Scientist: The binder covers a surface of helices, strands and loops on a YolD-like family protein from an unclassified Bacillus.

The target sequence, possibly one domain of the protein, is: MPLIDDSESEEYNQSICYAMEYNLPVRIRVWADGFTSDITGHIHWVDPFMNLLRVEVKTGEYEQIVFEDVIGVTVVN

The starting design, a 76-residue minibinder, is: PPISPEARRRIVRVAERVAERARRRRRGGGAESRRYTLLIVGLRQVLREYAEAARRRGEEASEEELERRAEEFASQ

Computed backbone of the complex, before any changes:
Amino acid sequence: MPLIDDSESEEYNQSICYAMEYNLPVRIRVWADGFTSDITGHIHWVDPFMNLLRVEVKTGEYEQIVFEDVIGVTVVN
Amino acid sequence: PPISPEARRRIVRVAERVAERARRRRRGGGAESRRYTLLIVGLRQVLREYAEAARRRGEEASEEELERRAEEFASQ
Repeated sequence: MPLIDDSESEEYNQSICYAMEYNLPVRIRVWADGFTSDITGHIHWVDPFMNLLRVEVKTGEYEQIVFEDVIGVTVVN
Repeated sequence: PPISPEARRRIVRVAERVAERARRRRRGGGAESRRYTLLIVGLRQVLREYAEAARRRGEEASEEELERRAEEFASQ
């Protein structure tokens, strides 16, 4: 599993805030069980206490992501 | 209409201030850093919802009201 330092975590913060403010989709790279996968959509909600992101991947369809598993966040323009 | 540019700036200012205070109250490694990241995002969302609800009632959320709501959220 890749390690994410504080600098990278702050970059993810900036990307998330920017995307939510301008209603832009994001591509989130997730590491789980030795595999990398990408989830693309609009961040619907964040839960900082359960450390979760909820991403709308299609209208009315959501994926829940554990933020600790996130190894990349890219805003899709 | 959506919240005004002034209301938006007020929300951002309050969210950042409260998140920074919450970060200073906590200790920990990378897990705390990631919680801070999501906390500021969550605060901006909660305060925007609060401000929009006030506007639907014909009111404008003050900075004091926003700060009170933000601290309540951050204290969970």

Colleague: Every structure and outcome here is predicted; none is measured. The binder meets the target mainly through its second helix, with further contacts from its first and third helices and its tail. Each variant makes substitutions in the best binder so far, the working design.

Scientist: Binder Thr37, in helix 2, hydrogen-bonds to target Ser9 and rests against Asn13 and Phe67. Suppose someone swaps in p.Thr37Ile. Is that an upgrade for binding?

Colleague: More of a wash, as predicted, so threonine stays. Isoleucine touches the same residues without hydrogen bonding, and its extra nonpolar surface may offset that loss.

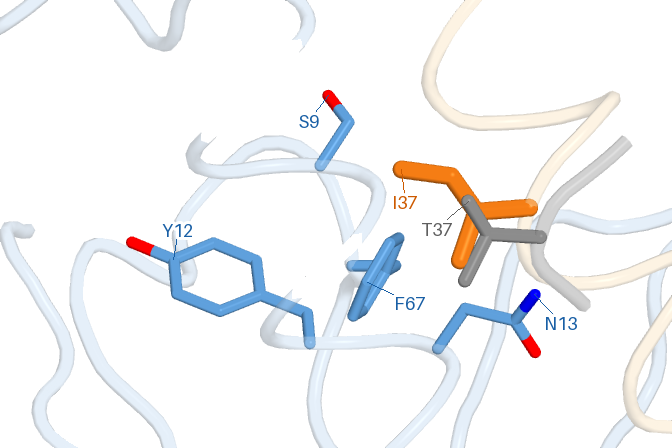
The p.Thr37Ile substitution, with the old side chain gray, the new one orange, and target Ser9, Tyr12, Asn13 and Phe67 blue. Throughout, dashed lines are the polar contacts of just the one model drawn; the discussion ignores those that don't recur across predictions.

Scientist: One turn along, binder Val41 sits against target Ile16, Cys17 and Val46. Would p.Val41Ala be expected to raise or lower binding?

Colleague: Raise it, most likely, and it joins the working design. Alanine only grazes that patch, while binder Gln45 gains a hydrogen bond to the target's Val46 backbone. A smaller side chain may let the helix settle better.

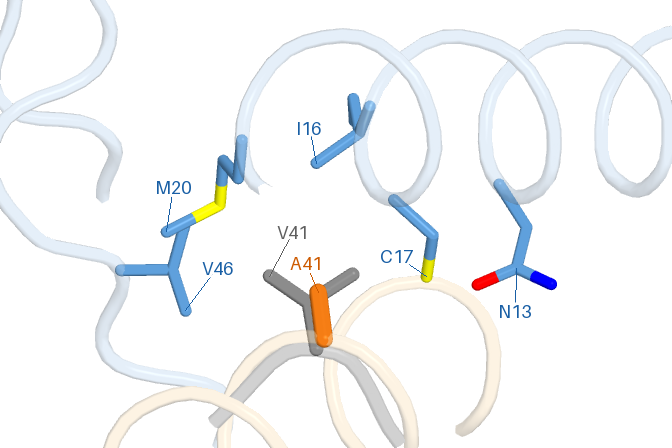
The p.Val41Ala site with target Asn13, Ile16, Cys17, Met20 and Val46.

Scientist: Binder Ser33 brushes target Asp6 and Ser9. Binder Gln45 meets target Met20, Trp45 and Val46, and helix 3's Phe73 covers target Pro48 and Phe49. Keep or toss p.Ser33His, p.Gln45Tyr and p.Phe73Ile together?

Colleague: Toss; predicted binding is far worse. The variant cannot be placed reliably on the target, so contacts cannot tell us which substitution is responsible.

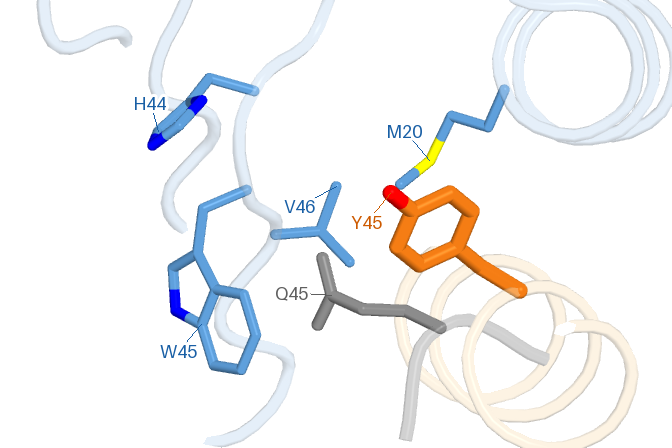
The p.Gln45Tyr site with target Met20, His44, Trp45 and Val46.

Scientist: Binder Arg35 skims target Pro48 and Asn51, while binder Leu38 nestles among those two, Val46, Leu53 and Phe67. Do p.Arg35Glu and p.Leu38Ala, with p.Gln45Leu at the Val46 backbone contact, improve or worsen binding?

Colleague: They worsen it greatly in the prediction, leaving no dependable bound arrangement. Lost hydrophobic bulk and a lost hydrogen bond are plausible causes, though the charge reversal could contribute.

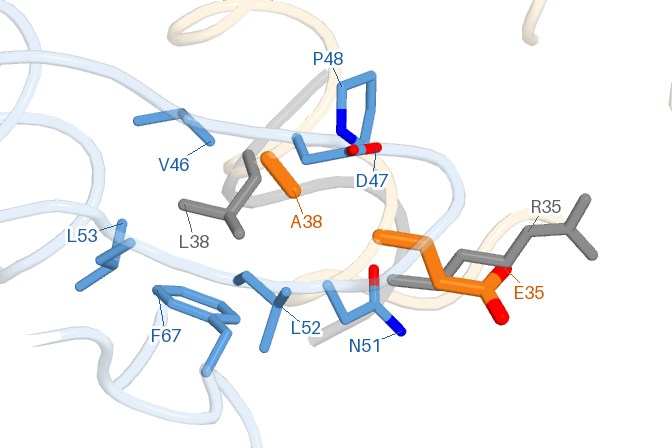
The p.Leu38Ala and p.Arg35Glu sites with target Val46, Pro48, Asn51, Leu53 and Phe67.

Scientist: Suppose p.Phe73Val alone replaces the ring lying on target Pro48 and Phe49. Is that an upgrade?

Colleague: No, a large predicted downgrade. Valine still reaches Phe49 but loses Pro48, suggesting that it takes a broad ring to span this target loop.

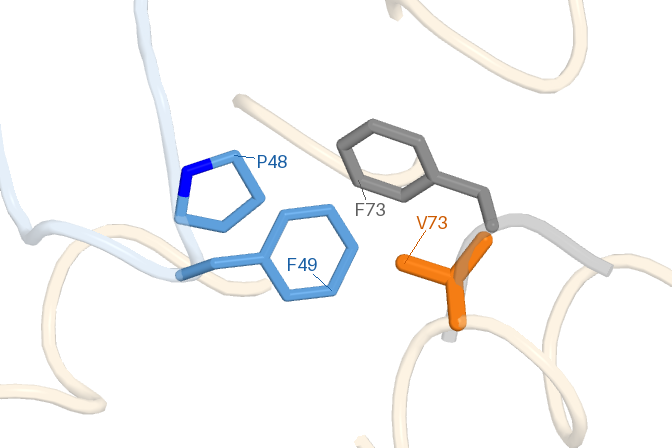
The p.Phe73Val site with target Pro48 and Phe49.

Scientist: Binder Arg8, in helix 1, forms a salt bridge with target Glu21, and binder Leu39 leans on target Pro48. Would p.Arg8Lys with p.Leu39Asn raise or lower binding?

Colleague: The pair is expected to lower it sharply, and its placement is uncertain. Lysine keeps the charge with less reach, while asparagine puts a polar group beside the nonpolar proline. Either might matter.

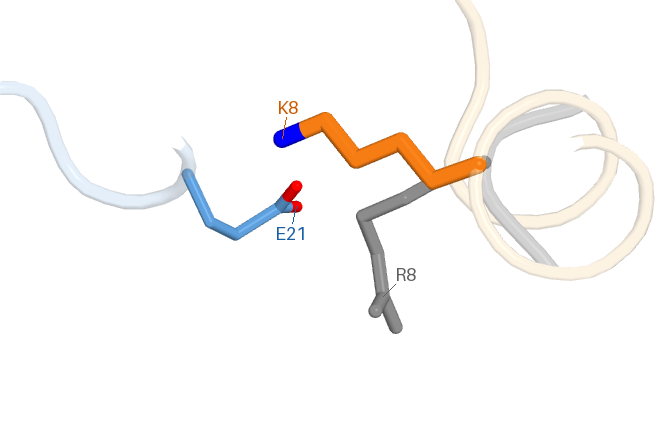
The p.Arg8Lys site with target Glu21, the variant overlaid on the earlier design's pose.

Scientist: Binder Leu38 still occupies the patch around target Leu53 and Phe67, and binder Gln45 lies against target Met20 and Trp45. Keep or toss p.Leu38Glu with p.Gln45Asp?

Colleague: Toss; computed binding falls steeply, with no trustworthy complex to inspect. Burying carboxylates against largely nonpolar surface is probably costly, especially on an already acidic target.

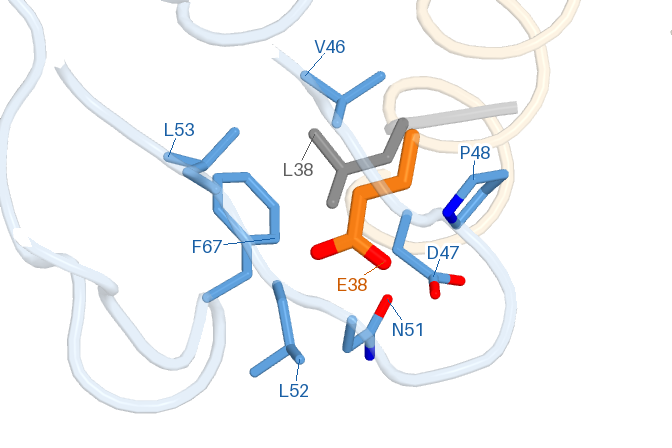
The p.Leu38Glu site with target Val46, Pro48, Leu53 and Phe67, the variant overlaid on the earlier design's pose.

Scientist: Binder Val12 has no lasting contact, Ile40 grazes target Asn13 and Cys17, and binder Arg44 touches target Cys17 and pairs with Glu21. Do p.Val12Arg, p.Ile40Gln and p.Arg44Gln improve or worsen binding?

Colleague: They improve predicted binding, and all three carry forward. Binder Arg12 now bridges to target Glu21 from helix 1, and both glutamines rest on target Cys17. That may be a better direction from which to supply the charge, but no substitution earns individual credit.

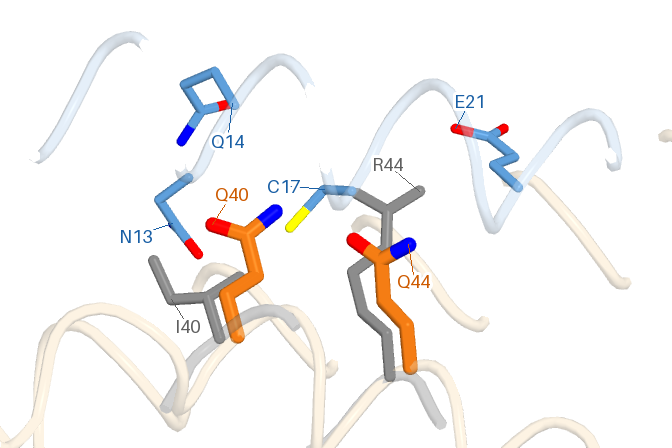
The p.Arg44Gln and p.Ile40Gln sites with target Asn13, Gln14, Cys17 and Glu21.

Scientist: Suppose p.Arg12Tyr replaces that bridging arginine, p.Phe73Gln the ring on target Pro48 and Phe49, and p.Ala74Gly an alanine brushing Phe49. An upgrade?

Colleague: No, a severe modelled downgrade. The tyrosine touches target Cys17 and Glu21 without a salt bridge, binder positions 73 and 74 disengage, and binder Leu39 loses target Pro48. Both contact regions probably suffer, and glycine may also loosen helix 3.

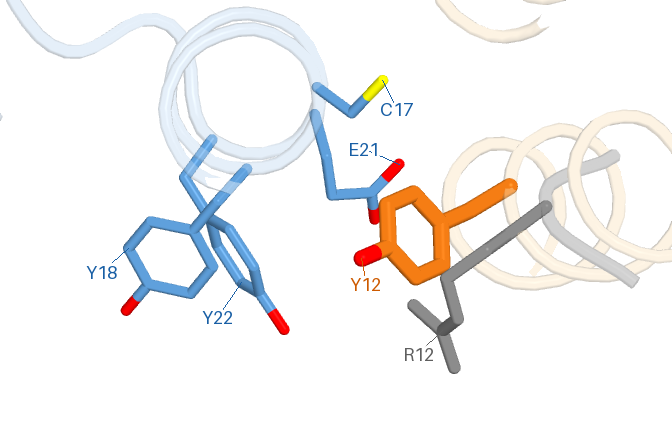
The p.Arg12Tyr site with target Cys17, Tyr18, Glu21 and Tyr22.

Scientist: Binder Arg48, in helix 2, hydrogen-bonds to the target's Glu21 backbone. Would p.Arg48Ser be expected to raise or lower binding?

Colleague: Lower it, most likely. Serine seems too short to reach the target. Binder Arg12 gains a hydrogen bond to target Gln14, but binder Arg34 loses target Ile4 and Val70, hinting at a shift along the helix.

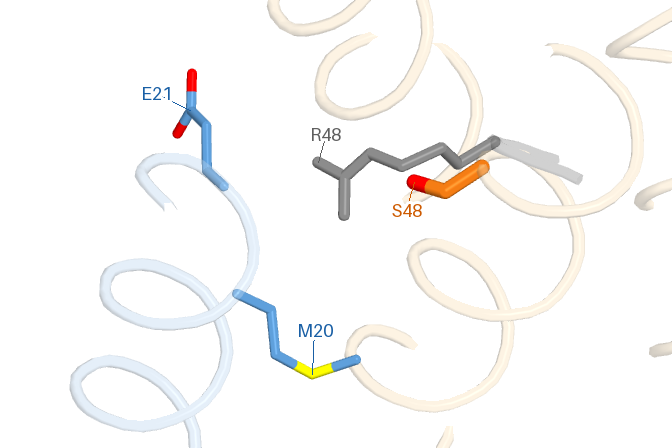
The p.Arg48Ser site with target Met20 and Glu21.

Scientist: Binder Arg35 skims target Pro48, Phe49 and Asn51, and binder Gln40 rests on target Cys17. Keep or toss p.Arg35Gln with p.Gln40Phe?

Colleague: Toss; predicted binding worsens. The new glutamine grazes Pro48, the phenylalanine retains Cys17, and binder Arg8 and Arg48 gain contacts with target Glu21. These contacts do not explain the decline.

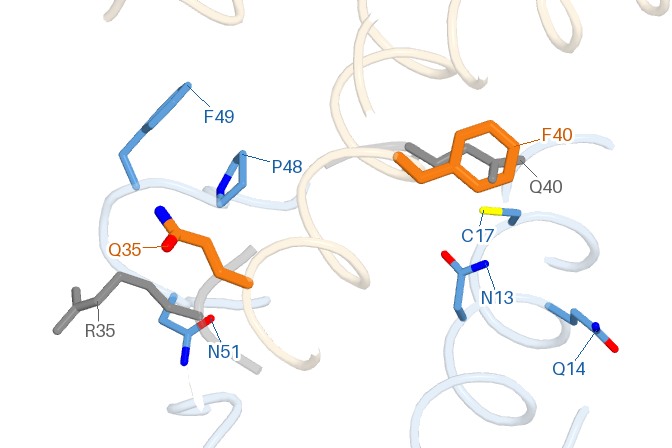
The p.Gln40Phe and p.Arg35Gln sites with target Asn13, Cys17, Pro48, Phe49 and Asn51.

Scientist: Binder Ala15, in helix 1, makes no regular contact, while Phe73 still covers target Pro48 and Phe49. Do p.Ala15Ser and p.Phe73Tyr improve or worsen binding?

Colleague: They improve it, as modelled, and both enter the working design. Serine stays clear of the target, tyrosine keeps both loop contacts, and binder Leu39 now reaches target Phe49 too. A snugger fit around the loop may explain the gain, though either substitution could contribute.

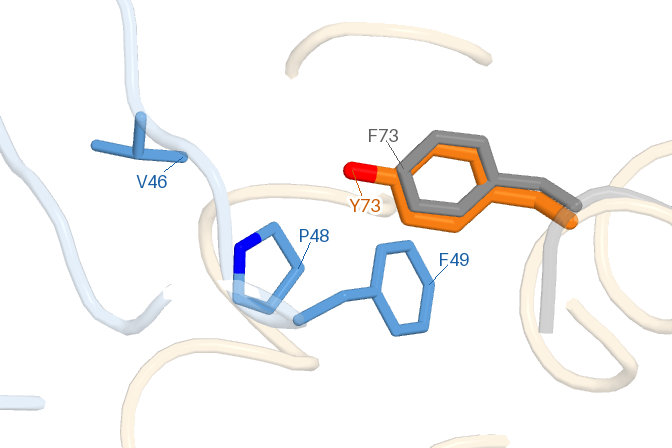
The p.Phe73Tyr site with target Val46, Pro48 and Phe49.

Scientist: Suppose p.Arg35Tyr replaces the arginine skimming target Pro48, Phe49 and Asn51. Is that an upgrade?

Colleague: No, a predicted wash, so it is not adopted. Tyrosine only brushes Pro48, and binder Gln40 gains a hydrogen bond to target Asn13. The ring apparently finds little to lie against.

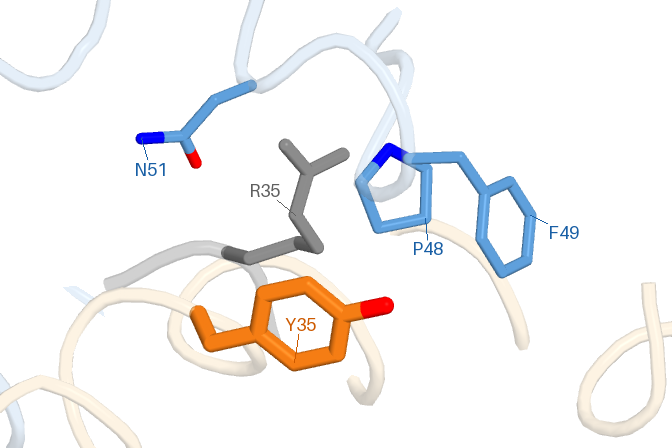
The p.Arg35Tyr site with target Pro48, Phe49 and Asn51.

Scientist: Take p.Arg35Gln at that same lightly touching position, plus p.Ala7Gln in helix 1, where alanine has no stable target partner. Would they raise or lower binding?

Colleague: They are expected to raise it, and both carry forward. Binder Gln7 stays off the target, and binder Gln35 grazes target Pro48 and Asn51. Binder Gln40 gains a hydrogen bond to target Asn13, while binder Gln44 loses one to target Cys17 and binder Arg12 loses packing against target Glu21. This mixed exchange offers no clear explanation.

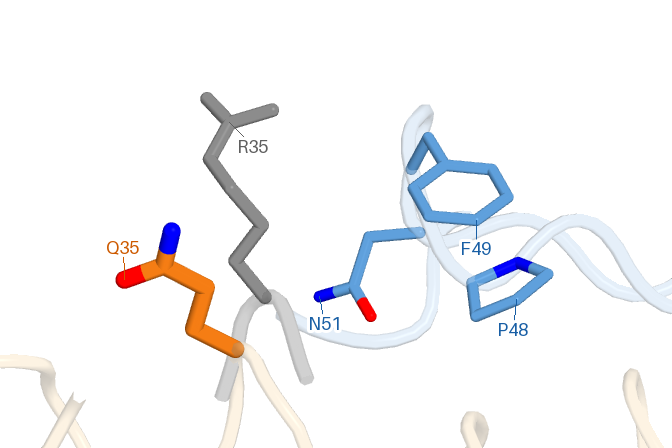
The p.Arg35Gln site with target Pro48, Phe49 and Asn51.

Scientist: The binder's terminal Pro1 has no persistent contact, and its Thr37 hydrogen-bonds to target Ser9 while touching Asn13 and Phe67. Keep or toss p.Pro1Ser with p.Thr37Ile?

Colleague: Either; predicted binding is about the same, so the working design stands. Isoleucine again fits against those residues, suggesting that the hydrogen bond is dispensable.

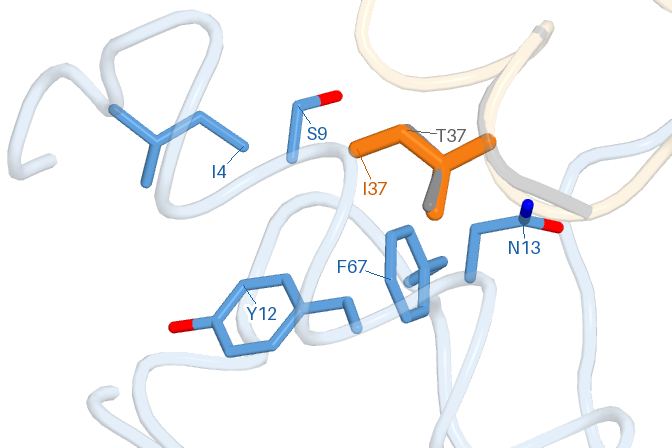
The p.Thr37Ile site with target Ile4, Ser9, Tyr12, Asn13 and Phe67.

Scientist: Binder Arg12 pairs with target Glu21, and the binder's last residue, Gln76, lies on target Phe49. Do p.Arg12Tyr and p.Gln76Val improve or worsen binding?

Colleague: They worsen computed binding greatly. Valine keeps Phe49, but the tyrosine finds no lasting partner, and binder Arg34 and Leu39 lose some packing. Binder Arg8 and Arg48 bridge to target Glu21 instead, so the position supplying the charge may matter, although valine could share the blame.

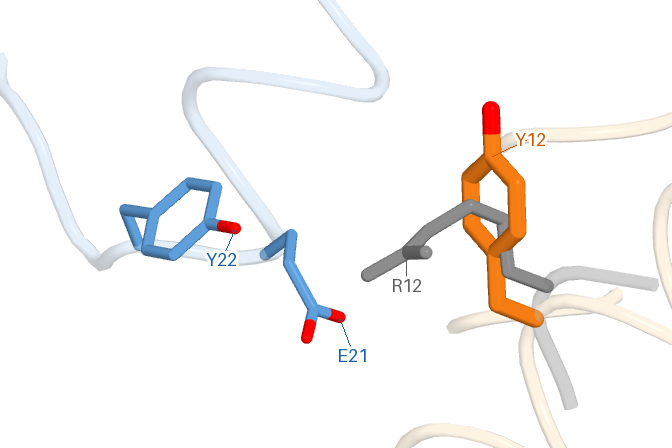
The p.Arg12Tyr site with target Glu21 and Tyr22.

Scientist: Binder Arg34 hydrogen-bonds to the target backbone at Pro2, Phe67 and Val70, and touches Ile4 and Glu68. Suppose p.Arg34Tyr comes with p.Ala41Leu, where alanine grazes the patch around target Ile16, and p.Gln76Ile at the Phe49 contact. An upgrade?

Colleague: No, a major predicted downgrade. Tyrosine lies against target Ile4, Phe67 and Glu68 without those backbone bonds, leucine presses on Ile16 and Cys17, and isoleucine retains Phe49. Binder Thr37 loses target Phe67, and binder Leu38 loses target Leu53. Missing hydrogen bonds and crowding are both plausible causes.

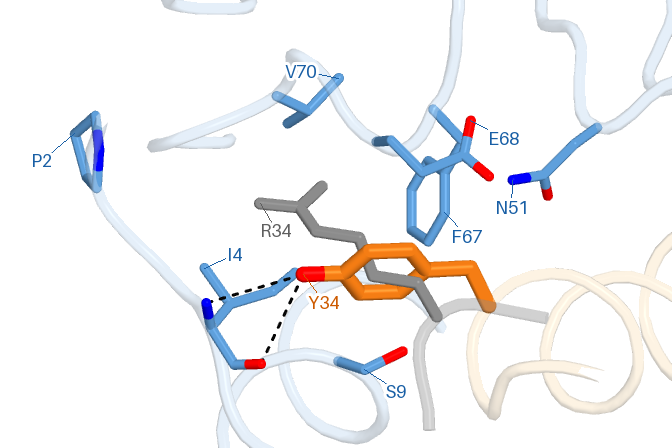
The p.Arg34Tyr site with target Pro2, Ile4, Phe67, Glu68 and Val70.

Scientist: What about p.Ala41Leu at that lightly touched patch, with p.Tyr73Phe at the ring on target Pro48 and Phe49? Would binding rise or fall?

Colleague: It is expected to fall a long way. Phenylalanine keeps both contacts, and leucine again meets target Ile16 and Cys17. Binder Leu38 shifts from target Leu53 toward Val46 and Asp47, and binder Thr37 loses its bond to target Ser9. Since earlier working designs carry phenylalanine, the likelier cause is leucine displacing helix 2.

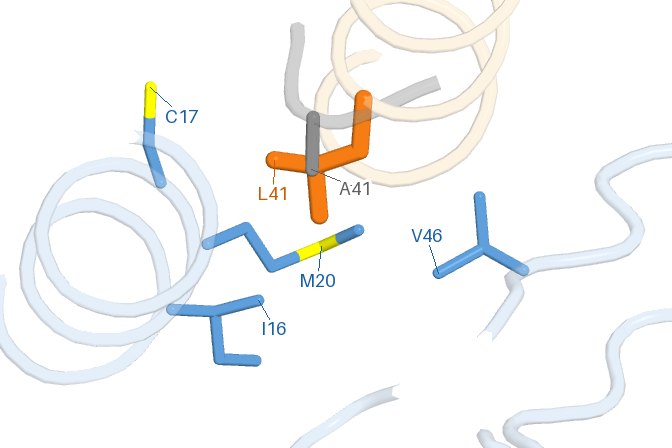
The p.Ala41Leu site with target Ile16, Cys17, Met20 and Val46.

Scientist: With binder Arg34 still bonded to the target backbone and binder Gln76 on target Phe49, keep or toss p.Arg34Lys with p.Gln76Met?

Colleague: Toss; modelled binding worsens. Methionine retains Phe49, but lysine merely brushes target Ile4 and Asn51. Charge alone seems insufficient here, as arginine's branched guanidinium group can donate hydrogen bonds across a wider span. The two substitutions' effects are not separated, however.

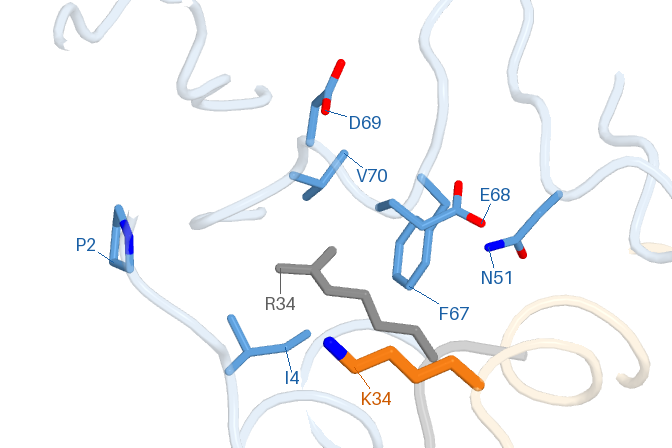
The p.Arg34Lys site with target Pro2, Ile4, Asn51, Phe67 and Val70.

Scientist: Which design comes out best overall?

Colleague: The one carrying p.Ala7Gln, p.Val12Arg, p.Ala15Ser, p.Arg35Gln, p.Ile40Gln, p.Val41Ala, p.Arg44Gln and p.Phe73Tyr. It is predicted to bind far better than the start, with a confidently modelled interface.

Its sequence is: PPISPEQRRRIRRVSERVAERARRRRRGGGAESRQYTLLQAGLQQVLREYAEAARRRGEEASEEELERRAEEYASQ

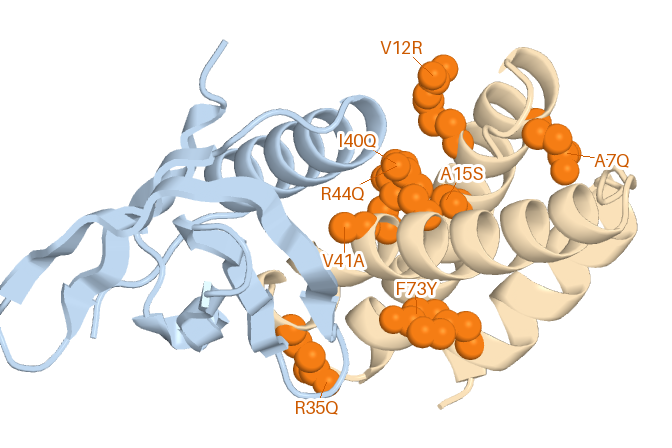
The final complex, with the target pale blue, the binder pale orange, and side chains that differ from the start as orange spheres.

Scientist: What does this target want from a binder?

Colleague: The predictions favor a closely seated helix 2, with arginine at 34 bonding to the target backbone, leucine at 38 against target Leu53 and Phe67, and a small alanine at 41. Position 37 accepts threonine or isoleucine. The favored design has glutamines at 40, 44 and 45 along target Asn13, Cys17, Trp45 and Val46. Target Pro48 and Phe49 suit an aromatic ring at binder position 73, supported by leucine at 39, and the region around target Glu21 suits arginines at binder positions 12 and 48.

The clearest things to avoid, judging by single substitutions, are valine at 73 and serine at 48. With less certainty, since they come in combinations, the predictions also disfavor a bulky residue at 41, acidic residues at 38 and 45, a shortened side chain at 38, and giving up arginine at 12 or 34.